Biochemist: The target is a flavin-nucleotide-binding protein from Micrococcaceae, possibly just one domain of it: MSAQPEHGTVQNLSQHDCWEAMRAADVGRLGVIIDGHPEIFPVNFVVDHGTVVFRSAEGSKVDGALSGQPLAFEADGVDDGRAWSVLVKGYAEWPHDVDDAISVVALPLFPWQAGEKNRFVRVVPTEITGRRFPVQTR

The starting design is a 63-residue minibinder: LPVTEDEFVEEFAEEYMERRGDSSPATLALGREIARIIWRSAPADSLVAIIAEVRENKARRRR

Structure prediction before any mutation:
Amino acid sequence: MSAQPEHGTVQNLSQHDCWEAMRAADVGRLGVIIDGHPEIFPVNFVVDHGTVVFRSAEGSKVDGALSGQPLAFEADGVDDGRAWSVLVKGYAEWPHDVDDAISVVALPLFPWQAGEKNRFVRVVPTEITGRRFPVQTR
Amino acid sequence: LPVTEDEFVEEFAEEYMERRGDSSPATLALGREIARIIWRSAPADSLVAIIAEVRENKARRRR
């Protein structure tokens, strides 16, 4: 049974719609604990098979902190007068086998041009949630 | 690590050519490029797992 659209209200997105919304974006925000404090970093990303993939600058503070901690990743946008936001919670993973190594390098992920080679990082979700709501002027 | 960067690059590229069924210079060069990216972007545990698979596959081909 499909629900009727609700005018002017916040709608929770299904898991499918969360991933669909994120495929239309190319910049998001990575949340990481560094030295006991949450920090947020903008990253270019792609969605790949229910994960978020981004590049980190080798040797950066972010790169050194990714292993072994829970991460947050947020993306948002506006489409046809409706804003959406998606939050992914998960952990960083790196390629584990030959097939994963080949596939991750083939992703259309644009380099940062920070003057250095970038590491690929995959956020493997434990939870994904999202909302969509009308854009209002006040 | 049980492998140097040069060893990883060459052994991975050989595995890449085998998977492609193509030993042309272009495929070798692409395999090397992929390997160099992975070498710089993966932690030691990941590299160990990948090279172990590559070496196991090579051993299977020789039997």

Where do they meet?

Structural biologist: Binder helices 1 and 2 cover a hydrophobic patch on a target helix, formed by V98, A101, I102 and V105. The end of helix 2 reaches the target's strand residues R119 and F120, while the following loop and helix 3 lie along the target's W94 to D97 loop. All structures and outcomes here are computed, so a predicted interface, not an experiment, decides how each mutant fares.

Biochemist: What does S41→Y do, at the end of binder helix 2?

Structural biologist: It comes out behind the starting design in the prediction. Serine rests against the target's R119, whereas tyrosine lies against N118 and F120. Binder I50 also loses the target's P95, suggesting that the ring disturbs the surrounding fit.

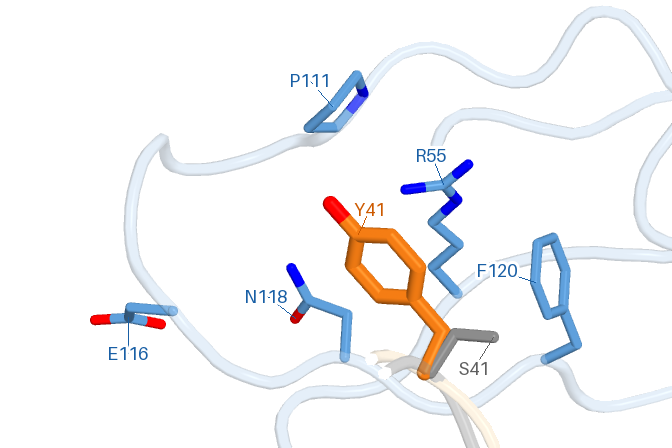
S41→Y near target N118 and F120, with the old binder overlaid on the new pose, the old side chain gray, the new one orange and target residues blue. The close-ups each come from a single predicted structure, whose polar contacts are dashed; the discussion ignores those that don't recur across predictions.

Biochemist: And R19→I/S46→Y, in helices 1 and 3?

Structural biologist: The pair is predicted to be deleterious. Position 19 gives up its salt bridge to the target's D99, and position 46 trades a hydrogen bond to the P95 backbone for contact with H96. The whole binder shifts, and either lost polar anchor could be responsible.

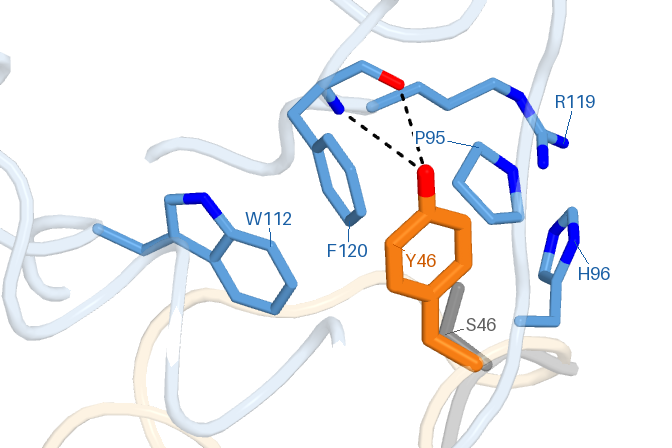
S46→Y near target P95 and H96, with the old binder overlaid on the new pose.

Biochemist: What about removing a side chain, with S41→G?

Structural biologist: That comes out ahead in the prediction and becomes the running best. Where serine leaned on the target's R119, glycine makes a backbone hydrogen bond, and binder P43 now reaches R119 too. Glycine probably lets the main chain settle closer to the strand.

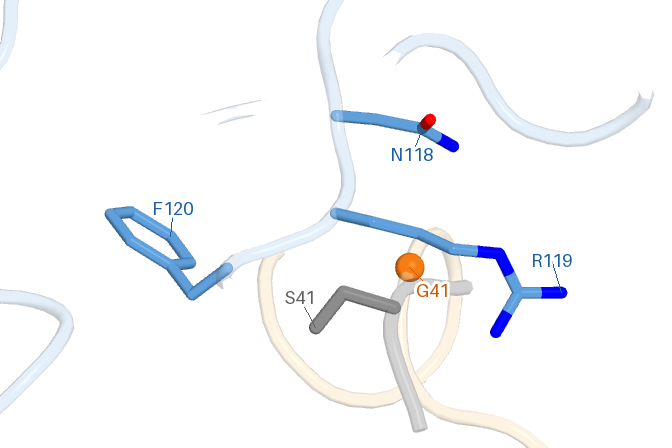
S41→G beside target N118, R119 and F120.

Biochemist: Building on that, how does L30→K/G41→S fare?

Structural biologist: It falls behind the running best in the prediction. Position 30, in helix 2, has no lasting target contact either way. Serine touches the target's R119 and F120, but the backbone bond and P43's contact with R119 disappear. Undoing the glycine is the likelier cause, although lysine may contribute.

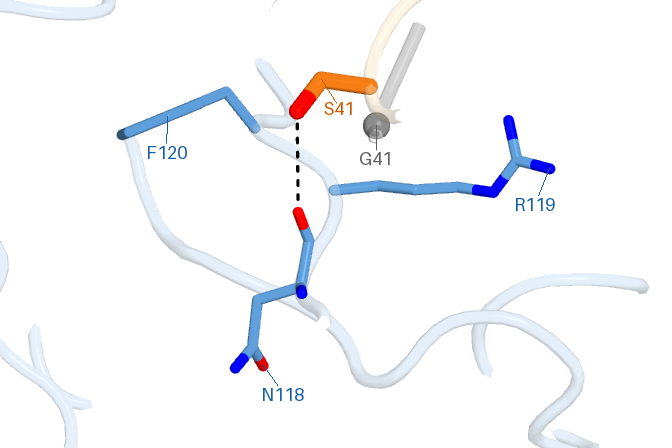
G41→S beside target N118, R119 and F120.

Biochemist: Suppose helix 1 carries F12→V?

Structural biologist: That is predicted to be strongly deleterious. Phenylalanine spans the target's V98, A101 and I102, while valine keeps hold of none of them. Binder I34 picks up I102, but apparently cannot replace a ring covering the hydrophobic patch.

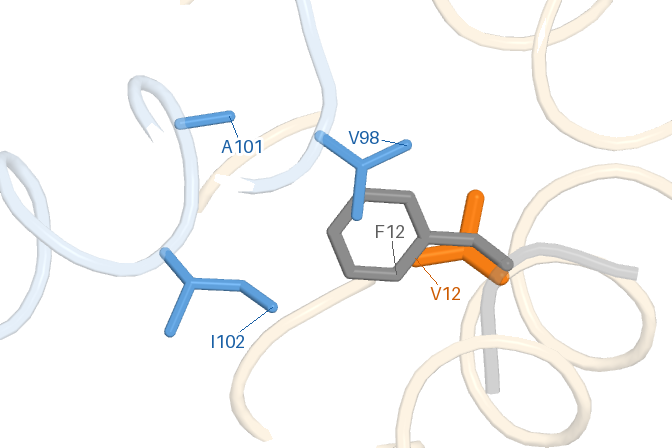
F12→V opposite target V98, A101 and I102.

Biochemist: What happens with two aspartates in helix 3, S46→D/E53→D?

Structural biologist: The mutant lands far behind in the prediction, with no reliable placement on the target. S46 normally hydrogen-bonds to the target's P95 backbone, and E53 to that of V98. Aspartate cannot donate a hydrogen bond as serine does, and has less reach than glutamate, so both bonds may suffer.

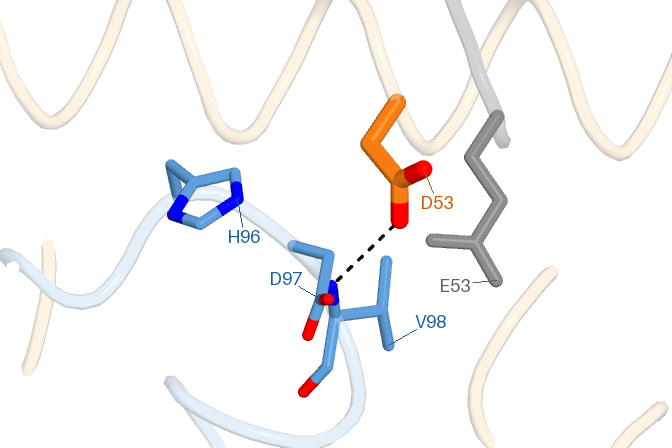
E53→D near target H96, D97 and V98.

Biochemist: And P43→Q, in the binder's loop?

Structural biologist: It is predicted to be deleterious. Proline nestles against the target's W94 and R119, which glutamine only grazes. A compact, rigid ring probably suits the tryptophan surface better and helps shape the loop.

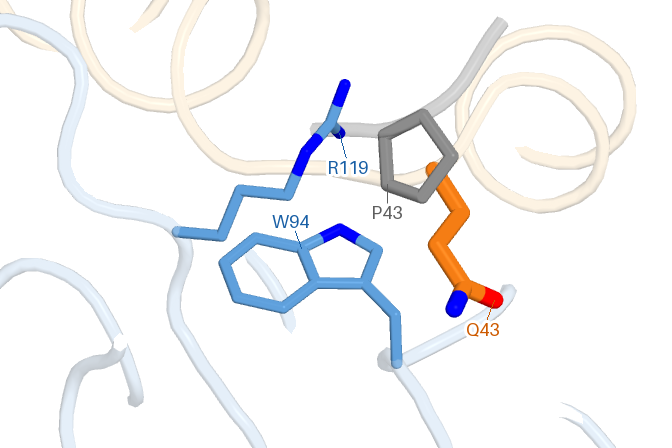
P43→Q beside target W94 and R119.

Biochemist: How about G41→E?

Structural biologist: It comes out far behind in the prediction. Glycine's backbone bonds to the target's R119, but with glutamate the complex is too uncertain to read. Although an acid near arginine sounds attractive, I infer that room matters more here than charge.

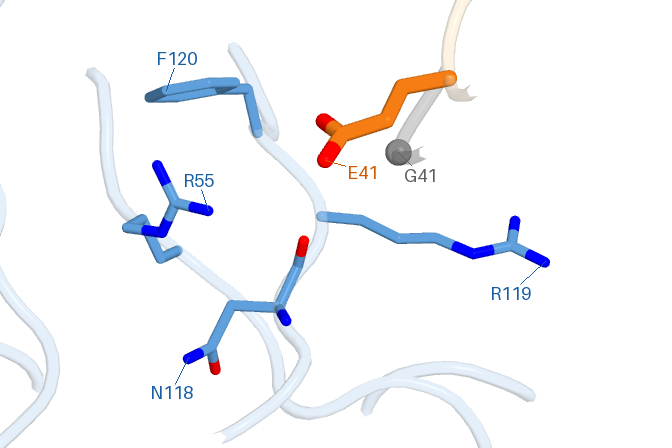
G41→E near target R55, N118, R119 and F120.

Biochemist: What does adding a hydroxyl do, in F12→Y?

Structural biologist: The predicted effect is severely deleterious, and no dependable binding arrangement emerges. Phenylalanine faces the target's nonpolar V98, A101 and I102, where a hydroxyl might be crowded or lack a partner. Taken with valine, this suggests a need for both the right size and a nonpolar tip.

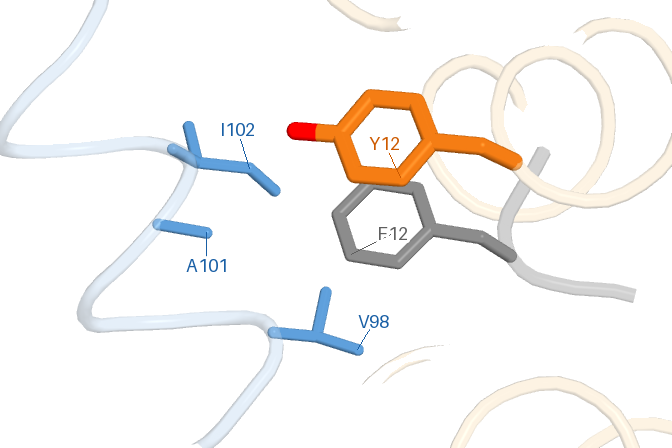
F12→Y opposite target V98, A101 and I102.

Biochemist: And G41→S/I50→M?

Structural biologist: Together they finish far behind in the prediction. Serine's backbone bonds to the target's N118 instead of R119. Methionine, in helix 3, leaves isoleucine's place by the target loop for A101, which binder F12 loses. Serine is already disfavored, and methionine may compound that by intruding on the ring's space.

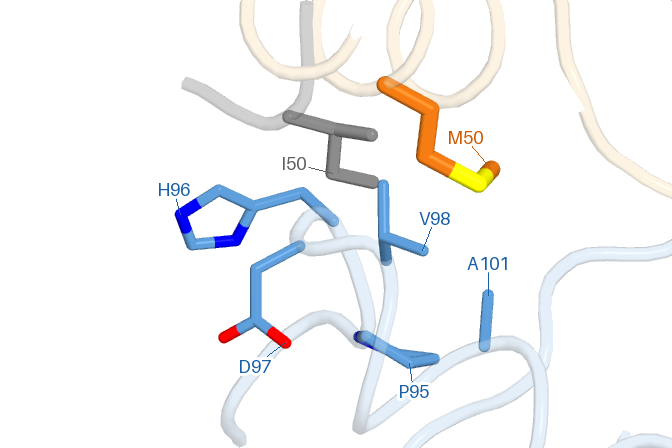
I50→M among target P95, D97 and A101.

Biochemist: What about trimming helix 2 with I34→V?

Structural biologist: That is predicted to be neutral, so I34 stays. Both branched hydrophobic side chains touch the target's V105, and the extra carbon seems dispensable.

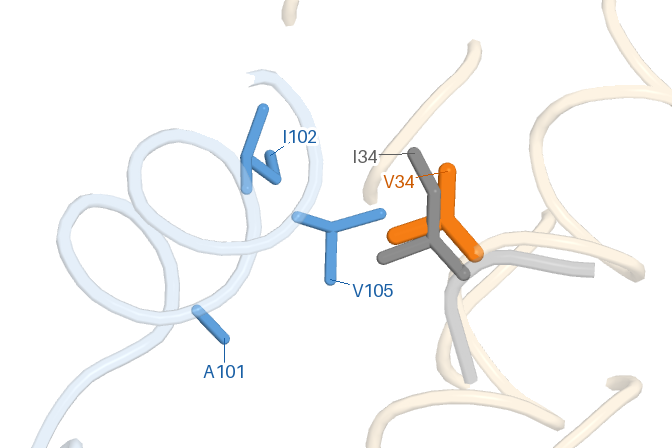
I34→V near target A101, I102 and V105.

Biochemist: How does G41→L/A42→Y turn out?

Structural biologist: It is predicted to be strongly deleterious. Leucine meets the target's W112, and its backbone bonds to N118 rather than R119. Tyrosine reaches A101 and F120, where alanine only brushed R119. However, binder E15 loses the target's V98, and S46 its bond to P95. The combined bulk seems to create contacts at the expense of established ones.

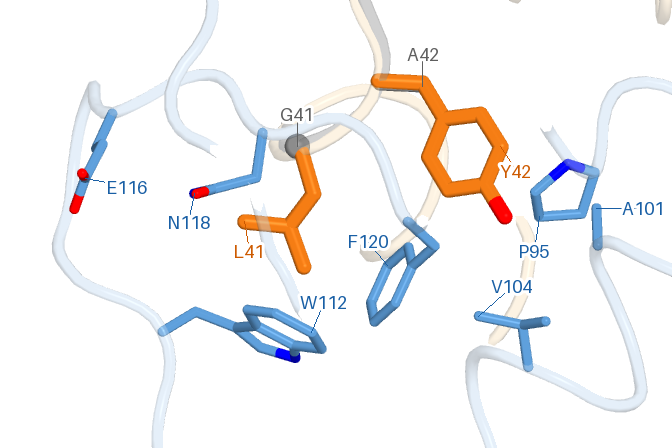
G41→L/A42→Y near target A101, W112, N118 and F120, with the old binder overlaid on the new pose.

Biochemist: And Y16→F/L30→E?

Structural biologist: This mutant comes out ahead in the prediction, and both substitutions join G41 in the running best. Either ring at position 16 lies against the target's I102, and position 30 remains off the interface, so the contacts don't explain the gain. Dropping a hydroxyl beside a hydrophobic patch could help, as could a more polar surface, but neither substitution is isolated.

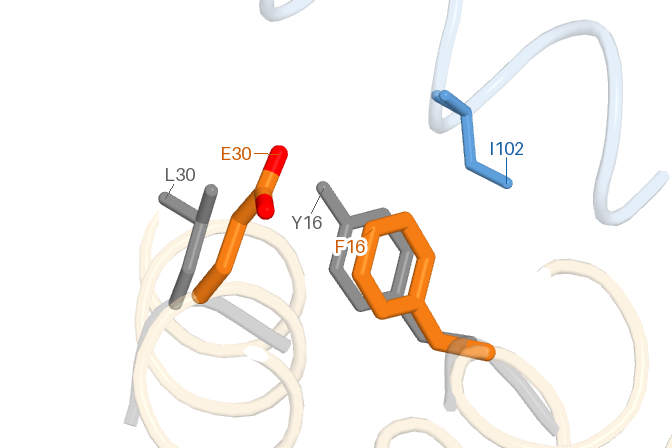
Y16→F/L30→E, shown with target I102.

Biochemist: What does a ring in helix 3 do, with I50→Y?

Structural biologist: It drops far behind in the prediction, and the binder finds no convincing position. Isoleucine sits against the target's D97, in a space that may be too tight for tyrosine. The methionine mutant also fits a preference for something compact.

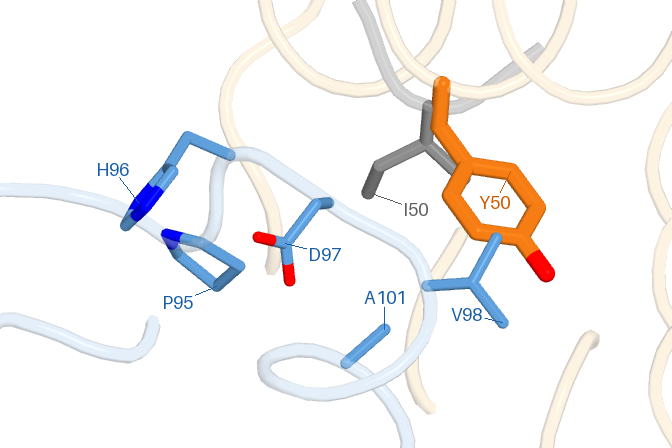
I50→Y near target P95, D97 and A101, with the mutant overlaid on the earlier design's pose.

Biochemist: And a ring in the loop, P43→Y?

Structural biologist: That is predicted to be deleterious. Tyrosine keeps proline's contacts with the target's W94 and R119, and adds hydrogen bonds to D63 and W94. Those gains don't account for the result. As with glutamine, losing proline's backbone constraint may be the cost.

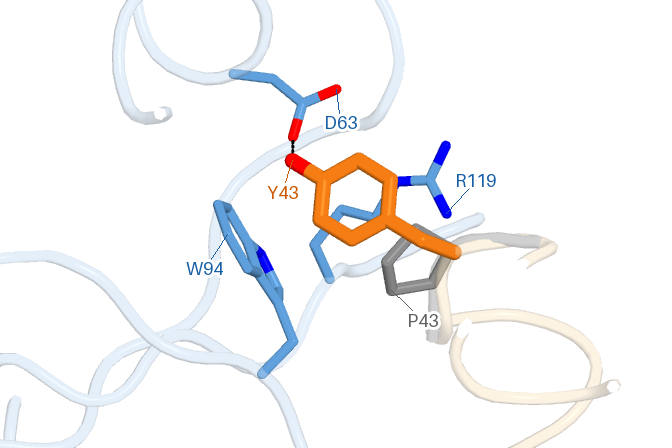
P43→Y beside target D63, W94 and R119.

Biochemist: What about I37→L/E53→A?

Structural biologist: The pair comes out far behind in the prediction, without a trustworthy model of the complex. I37, in helix 2, normally bridges the target's V105 and F120, and leucine's different branching may fit poorly. Alanine removes a negative charge near the target's D97, but cannot make glutamate's hydrogen bond to V98. I can't separate the two effects.

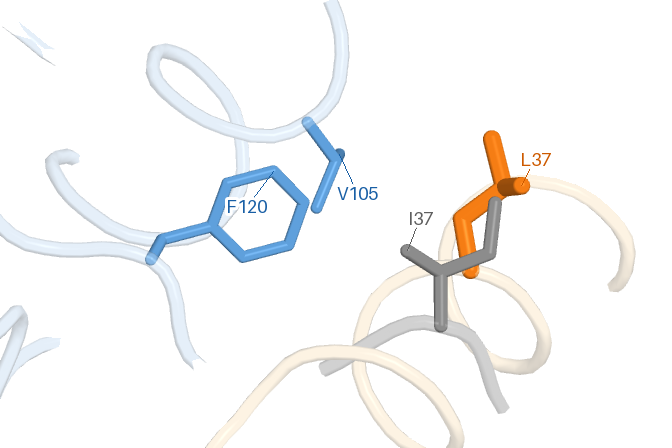
I37→L near target V105 and F120.

Biochemist: And I38→V/R40→Y, both in helix 2?

Structural biologist: They are predicted to be about neutral and aren't carried forward. Valine keeps the target's A101 but loses isoleucine's contacts with V105 and F120. Position 40 only skims N118 with either side chain. Both positions seem tolerant, unless their effects cancel.

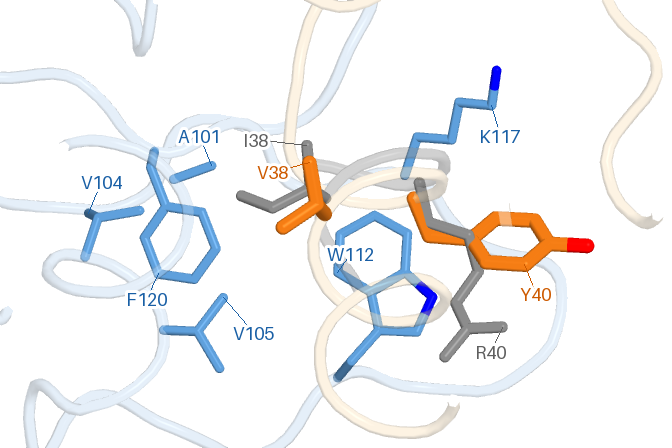
I38→V/R40→Y near target A101, V105, K117 and F120.

Biochemist: How does A42→K/E53→D compare?

Structural biologist: It is predicted to be highly deleterious. Position 42 gains a backbone bond to the target's R119, but G41 loses its own, which in the running best is to F120. Aspartate lets go of V98 and presses against D97, a like charge. Every mutant lacking E53 fares badly, which implicates that position, though each carries another substitution.

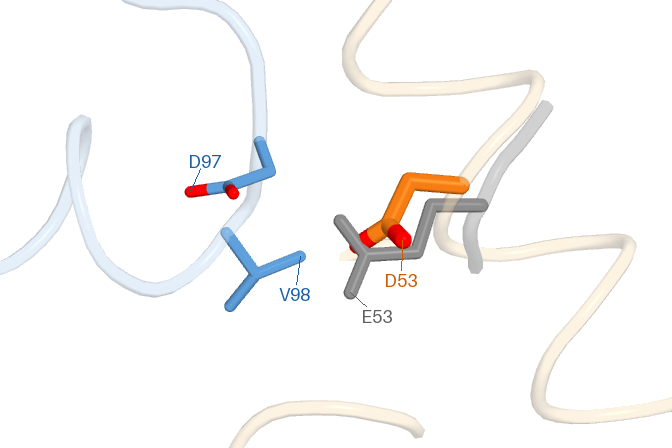
E53→D beside target D97 and V98.

Biochemist: And A42→L?

Structural biologist: It comes out ahead in the prediction and becomes the running best. Alanine hardly reaches the target's R119, whereas leucine settles against P95 and F120. Binder R40 gains a backbone bond to the target's N118 and A49 meets H96, although F12 loses A101. Leucine seems to fill a hydrophobic gap while preserving G41's backbone bond.

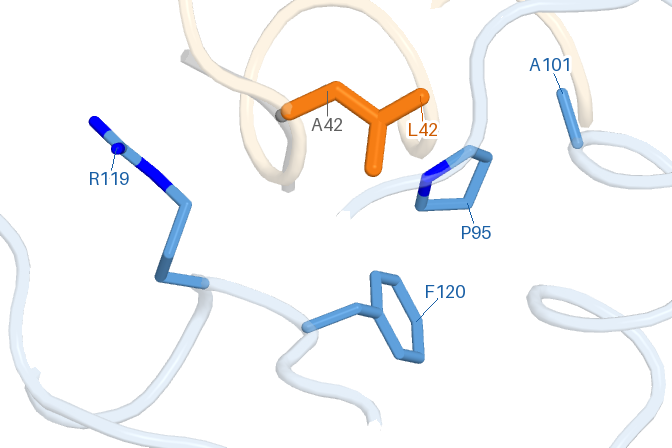
A42→L among target P95, A101, R119 and F120.

Biochemist: Which design is best overall?

Structural biologist: The one carrying Y16→F/L30→E/S41→G/A42→L. It comes out far ahead of the start in the prediction, with a confidently modelled interface.

Its sequence is: LPVTEDEFVEEFAEEFMERRGDSSPATLAEGREIARIIWRGLPADSLVAIIAEVRENKARRRR

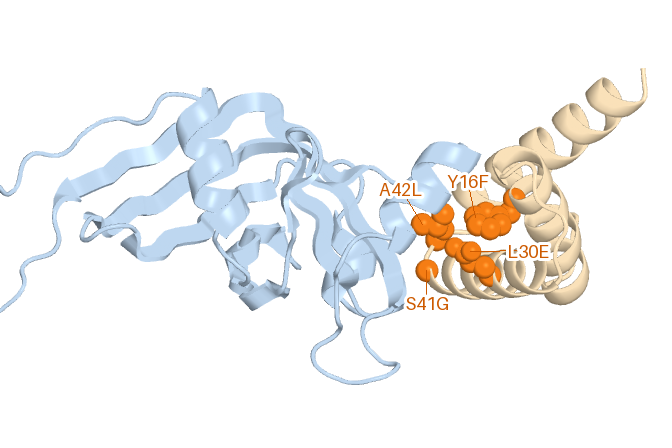
The final complex, with the target pale blue, the binder pale orange and side chains that differ from the start as orange spheres.

Biochemist: So what does this target want from a binder?

Structural biologist: The predictions favor nonpolar cover for the target's helix. That means phenylalanine at binder position 12 against V98 and I102, an aromatic ring at 16 against I102, and branched hydrophobic residues at 34, 37 and 38 around V105. Valine appears tolerable at 34 and perhaps 38.

At the target's strand, they favor glycine at 41 for a close backbone bond, leucine at 42 against P95 and F120, and proline at 43 against W94. They also favor keeping I50 beside D97, along with the polar links from R19 to D99, S46 to P95 and E53 to V98, although those three are only changed alongside other substitutions.

They disfavor side chains at 41, valine or tyrosine at 12, glutamine or tyrosine at 43, and tyrosine at 50. In these predictions, extra contacts don't guarantee improvement, and added bulk seems to help only where it leaves the existing fit largely intact.